Side-chain swaps in a nanobody designed against CSON002121

The target is the CSON002121 protein of Culicoides sonorensis: MFTSHLFTPEINDVRFNIRVLGMTDSYFIYIGQSECEIFDSLALAMKVPSNNEVVKTTIIESGDSTAEDIAFKLTKKLGKPVYLSCSGIEDRLVIQPGVINYIFNEVVPKLT

The starting nanobody, numbered sequentially rather than by an antibody scheme, is: EVQLAESGGGLVEPGGSLRLSCAASGRTSSINIMGWGRQAPGKQRELVATIDEDGDTDYVDSVKGRFTISRDNAKNTVYLQMNSLKPEDTAVYYCNALVRGSSPRFQYSWGQGTQVTVSS

Predicted structure:
Amino acid sequence: MFTSHLFTPEINDVRFNIRVLGMTDSYFIYIGQSECEIFDSLALAMKVPSNNEVVKTTIIESGDSTAEDIAFKLTKKLGKPVYLSCSGIEDRLVIQPGVINYIFNEVVPKLT
Amino acid sequence: EVQLAESGGGLVEPGGSLRLSCAASGRTSSINIMGWGRQAPGKQRELVATIDEDGDTDYVDSVKGRFTISRDNAKNTVYLQMNSLKPEDTAVYYCNALVRGSSPRFQYSWGQGTQVTVSS
Repeated sequence: MFTSHLFTPEINDVRFNIRVLGMTDSYFIYIGQSECEIFDSLALAMKVPSNNEVVKTTIIESGDSTAEDIAFKLTKKLGKPVYLSCSGIEDRLVIQPGVINYIFNEVVPKLT
Repeated sequence: EVQLAESGGGLVEPGGSLRLSCAASGRTSSINIMGWGRQAPGKQRELVATIDEDGDTDYVDSVKGRFTISRDNAKNTVYLQMNSLKPEDTAVYYCNALVRGSSPRFQYSWGQGTQVTVSS
């Protein structure tokens, strides 16, 4: 069974869409600004069966490691592979930390 | 409303240490994440470190291994231990907090800043 969630937080007066597709043994998560959703990155994080380390890899390059780093943290928390695409959260001072905090406090609890 | 008050800034020689404190008051139960930013003369304010409600931390690469953020929830206070200070760390350091408002709205609150100067 596949599941679908949409979350629309407003962080510091900027509205985001967080789209979550729950698949049989993995998650796909998209993060973008509501006014301008762009799909130009894709990362995968997953646990290595032999030692339970979480590894991350780039599927679509974006010029930084934001998608990879978020996917890594999510796989550590959820215990499942996470495909993650993000756009519009490059501001590391306020936007990125706020979006990440929202995901772990509001989104993850709804997935588990 | 949340108010943030920084302290602990000052003048220190290269290689020295300082500990910054940021005390939160007001609607402190609405705080999700706390952190530190800094602004050097002529530059934009940049992230230094963050700490969430669970104690998970993140740092900008230039301070990893030298700075440690920590949190005392009983005092609603966040600290920044700064070791091995370099002249490049000279800046005004600002405390911030992500504050939960009406769902799903979140806003940042900032302190007034405290000056850190690393110089002989």

All structures and effects described here are computed, not measured.

The first mutant carries N32D in CDR1, where N32 grazes the target's N101 and N105. Relative to the parent, here the starting design, the swap is predicted to reduce binding sharply. D32 hydrogen-bonds to N101, but the binder's Y108 loses its backbone hydrogen bond to target N12. A negative charge may be unwelcome beside this helix, which also carries target E106.

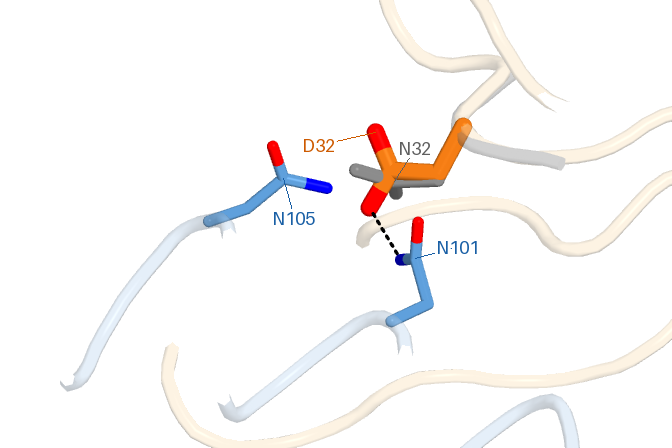
N32D near target N101 and N105, with the old side chain gray, the new one orange and target residues blue. Here and below, any dashes link polar atoms that lie close in one sampled model; the description keeps to bonds found in a majority of the models.

F106Y alters a CDR3 residue that pairs its backbone with target E10 and N12 and rests against I11 and Y102. The model indicates unaltered binding. Tyrosine keeps these contacts, reaches target N101 and hydrogen-bonds to target E106. The hydroxyl may only repay the cost of leaving water.

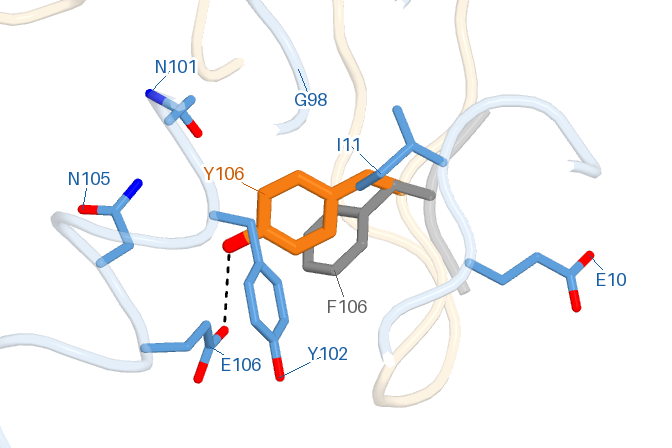
F106Y with target E10, I11, N101, Y102 and E106.

N32G removes the side chain that brushes target N101 and N105. Introduced into the parent, it produces no net change in predicted binding. G32 makes no lasting contact, while small shifts elsewhere include a hydrogen bond from binder E53 to N101. The asparagine appears dispensable.

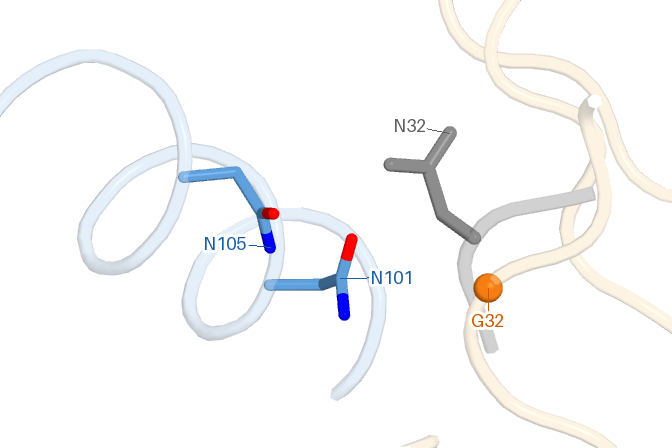
N32G with target N101 and N105.

S103P replaces a CDR3 serine that has no stable contact with the target. Predicted affinity improves, and this mutant becomes the parent. Proline makes no steady contact either, so contacts do not explain the gain. It may stiffen the loop just ahead of the stretch that pairs with the target's backbone.

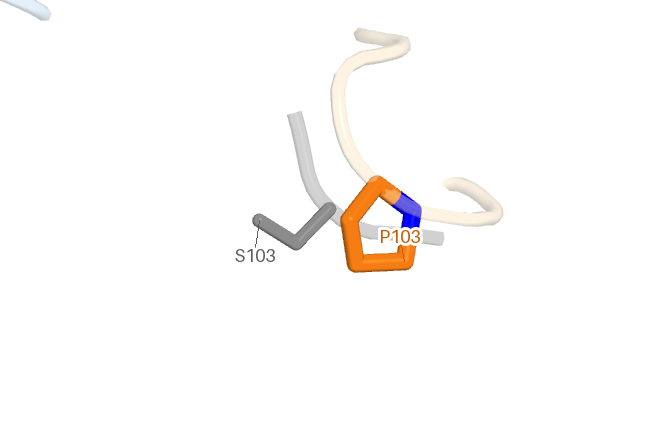
S103P, with no target residue near enough to be drawn.

F106I exchanges the ring lying against target I11 and Y102 for a branched aliphatic group. This is predicted to weaken binding greatly. The model finds no reliable pose, so new contacts cannot be assigned. Branching next to the backbone may suit this site poorly.

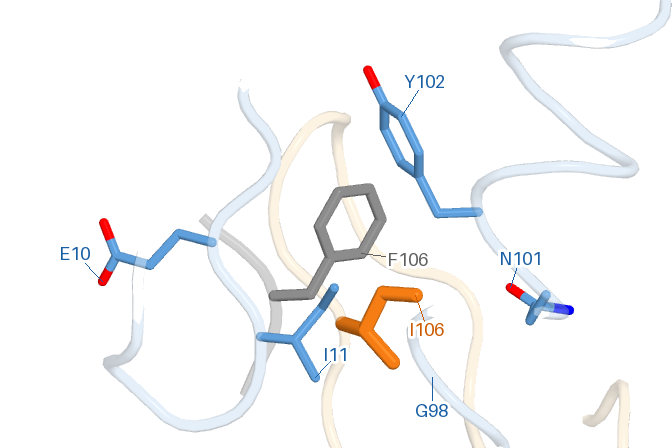
F106I with target E10, I11 and Y102.

The next mutant combines D58E, at a CDR2 residue that skims target K73, with F106L, again at the ring beside I11 and Y102. Modelled binding is unaltered. E58 forms a salt bridge with K73, and L106 retains the backbone pairing and packing of phenylalanine. Unless the swaps offset each other, position 106 needs hydrophobic bulk of suitable shape more than aromaticity.

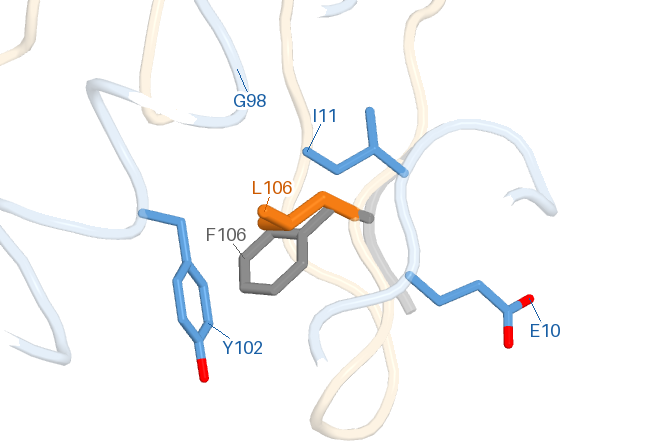
F106L with target E10, I11 and Y102.

D58A, at the same aspartate near target K73, is paired with P104W in CDR3, where proline makes a backbone hydrogen bond to target E10. Together they produce a large loss in predicted binding. A58 has no steady contact, W104 keeps only the backbone bond, and framework W110 loses its packing against target V94. Either the missing charge or the added bulk could be responsible.

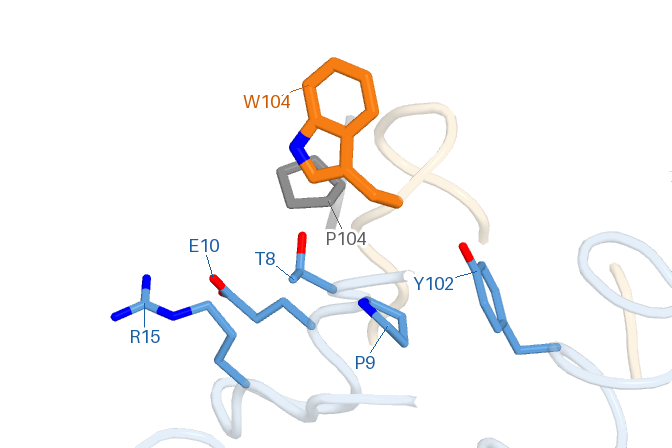
P104W with target T8, P9, E10, R15 and Y102.

P104T on its own changes the same proline, held to target E10 through its backbone. Predicted affinity is maintained. Threonine preserves the bond, which does not appear to depend on the proline ring.

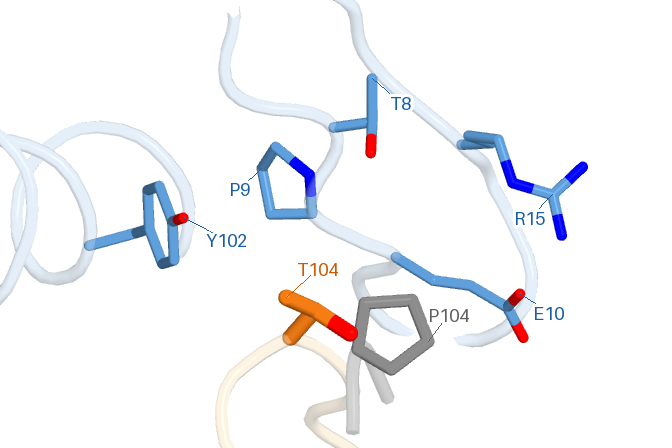
P104T with target T8, P9, E10 and R15.

F106D puts a carboxylate where the ring meets target I11 and Y102. Relative to the parent, it is predicted to reduce binding severely. D106 keeps the backbone pairing and touches I11 but not Y102, and binder Y108 loses its backbone bond to N12. A short, charged side chain probably cannot cover this hydrophobic patch.

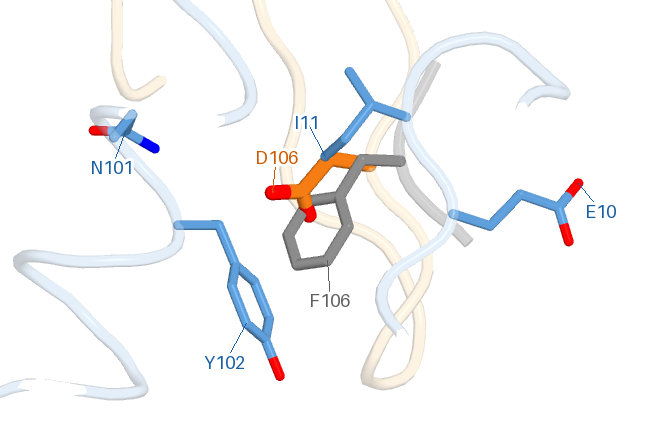
F106D with target E10, I11, N101 and Y102.

P104S is another swap of the proline whose backbone bonds to target E10. The model shows no change in binding. Serine retains that bond, consistent with a position that accepts small side chains.

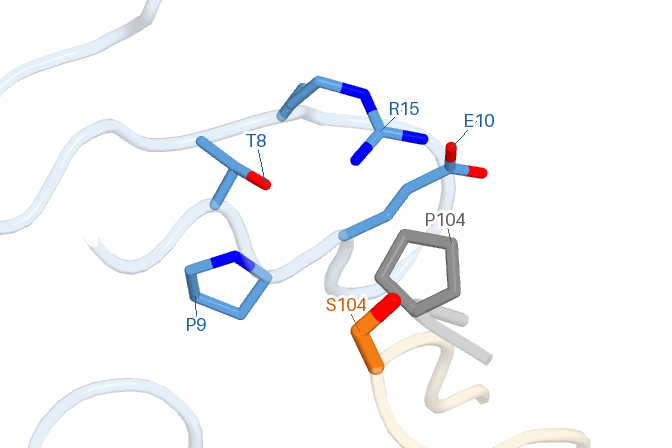
P104S with target T8, P9, E10 and R15.

D52R reverses the charge of a CDR2 residue in marginal contact with target N101. In the parent it produces no net change in computed binding. The longer arginine lies against target N101 and F104, but this extra contact seems to be worth little.

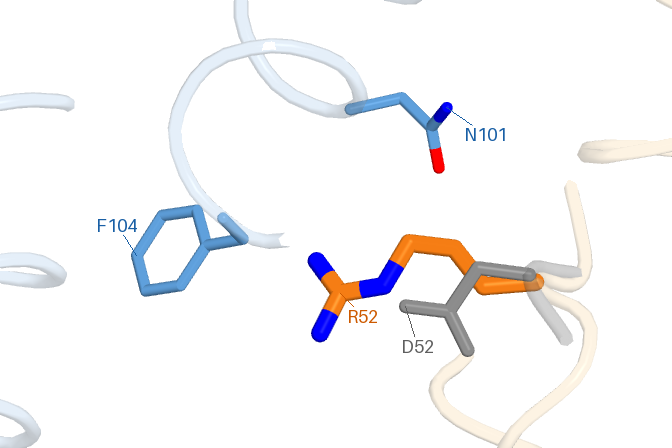
D52R with target N101 and F104.

I33T and N96L are introduced together. I33 in CDR1 rests on target N101, and N96 in CDR3 lightly touches target L93 and V94. Predicted affinity worsens markedly. No dependable pose emerges, so contacts offer no explanation, and neither swap can be singled out.

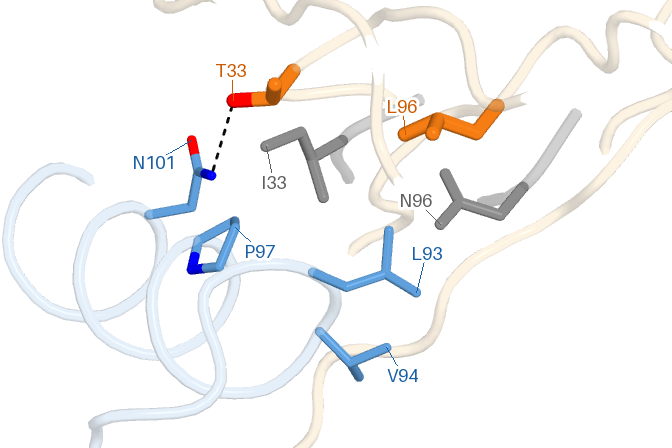
I33T and N96L with target L93, V94, P97 and N101.

I33A trims the isoleucine that rests on target N101. It is predicted to improve binding, and the mutant becomes the parent, with S103P retained. A33 only grazes N101, while binder Y108 gains packing against target G98. The smaller side chain may let the nanobody settle more snugly on the helix.

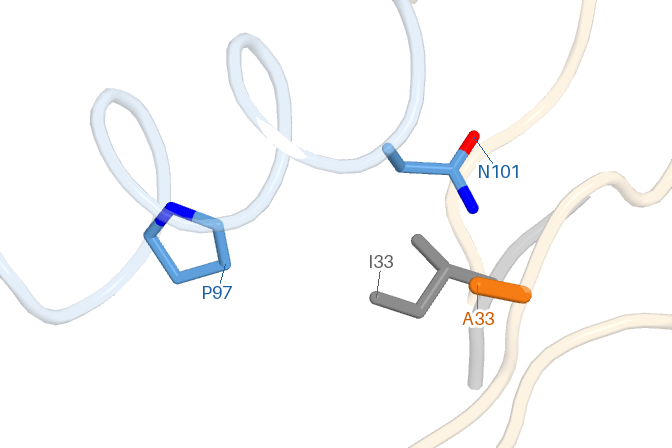
I33A with target P97 and N101.

D52L, at the aspartate bordering target N101, is combined with R105H in CDR3, where arginine forms salt bridges with target E10 and D13. The model indicates strongly impaired binding. L52 contacts target N101 and F104, H105 touches and hydrogen-bonds to E10 without either salt bridge, and binder W110 loses contact with V94. Since R52 made similar contacts harmlessly, the lost charge pairing is the likelier cause, though neither swap is tested alone.

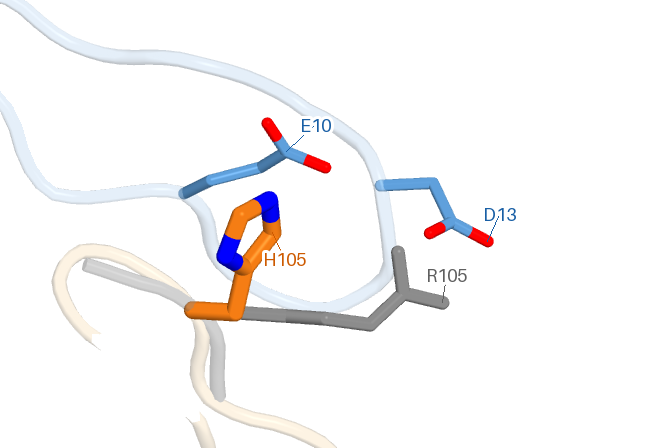
R105H with target E10 and D13.

L98S replaces a CDR3 leucine that lies against target N101. Introduced into the parent, it produces a large loss in predicted binding. The mutant has no trustworthy pose. Serine presumably cannot supply the nonpolar bulk that leucine sets against the helix, and it may also support the loop less well.

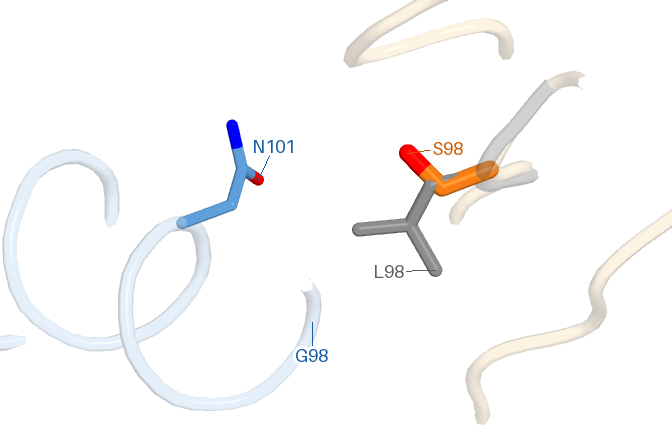
L98S laid onto the parent's pose, with target G98 and N101.

E53R, at a CDR2 residue without steady target contact, is combined with P104T, where proline in this parent touches target P9 and bonds through its backbone to E10. Predicted affinity improves, and both swaps are kept. R53 just reaches target E106, T104 keeps the backbone bond, and binder R100 gains a salt bridge with E106. Reversing the charge near that glutamate is a plausible cause. P104T alone was neutral, but in an earlier parent, so the credit remains uncertain.

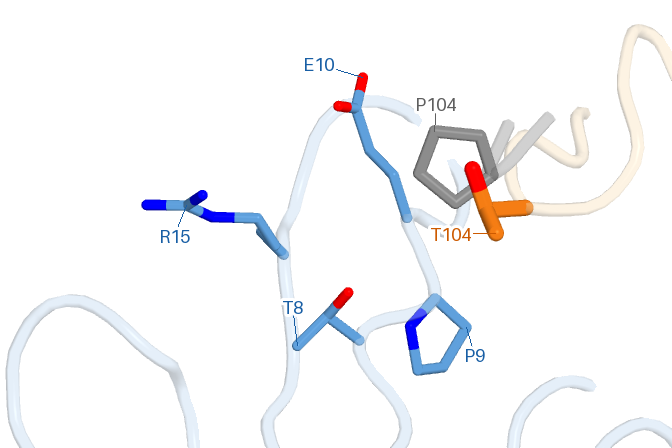
P104T with target T8, P9, E10 and R15.

The best design carries I33A, E53R, S103P and P104T, has a confidently modelled interface and is predicted to bind far better than the start. Its sequence is: EVQLAESGGGLVEPGGSLRLSCAASGRTSSINAMGWGRQAPGKQRELVATIDRDGDTDYVDSVKGRFTISRDNAKNTVYLQMNSLKPEDTAVYYCNALVRGSPTRFQYSWGQGTQVTVSS

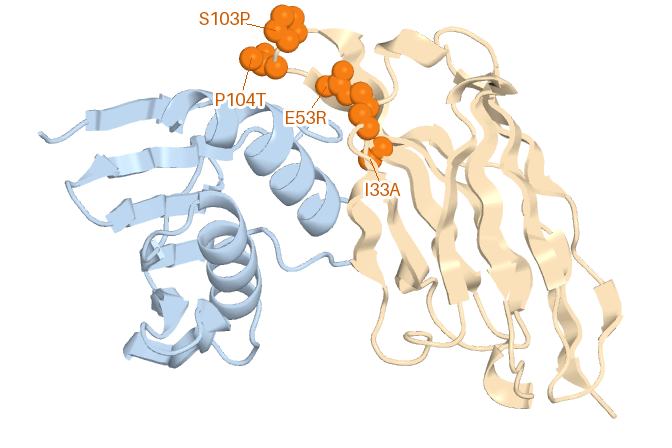
The final complex, with the target pale blue, the binder pale orange and side chains that differ from the start as orange spheres.

For this target, the predictions favor an interface carried by CDR3. Binder positions 104 and 106 pair their backbones with the target loop at E10 and N12, while R105 and Q107 engage its acidic E10 and D13. Position 106 needs a large, mostly hydrophobic side chain against target I11 and Y102: phenylalanine, tyrosine and apparently leucine serve, whereas isoleucine and aspartate do not. Leucine at 98 is favored over serine against target N101. Binder Y108 contacts target N12, V94 and G98, and framework R45, L47 and W110 cover target L93, with W110 also on V94, although none of these is varied here.

Around that core, the predictions favor alanine at 33, proline at 103, a small residue at 104 and, tentatively, arginine at 53 near target E106. They argue against aspartate at 32 and, on the weaker evidence of paired swaps, against D58A with P104W, I33T with N96L, and D52L with R105H. Added contacts at the rim, as with R52, do not by themselves raise predicted affinity.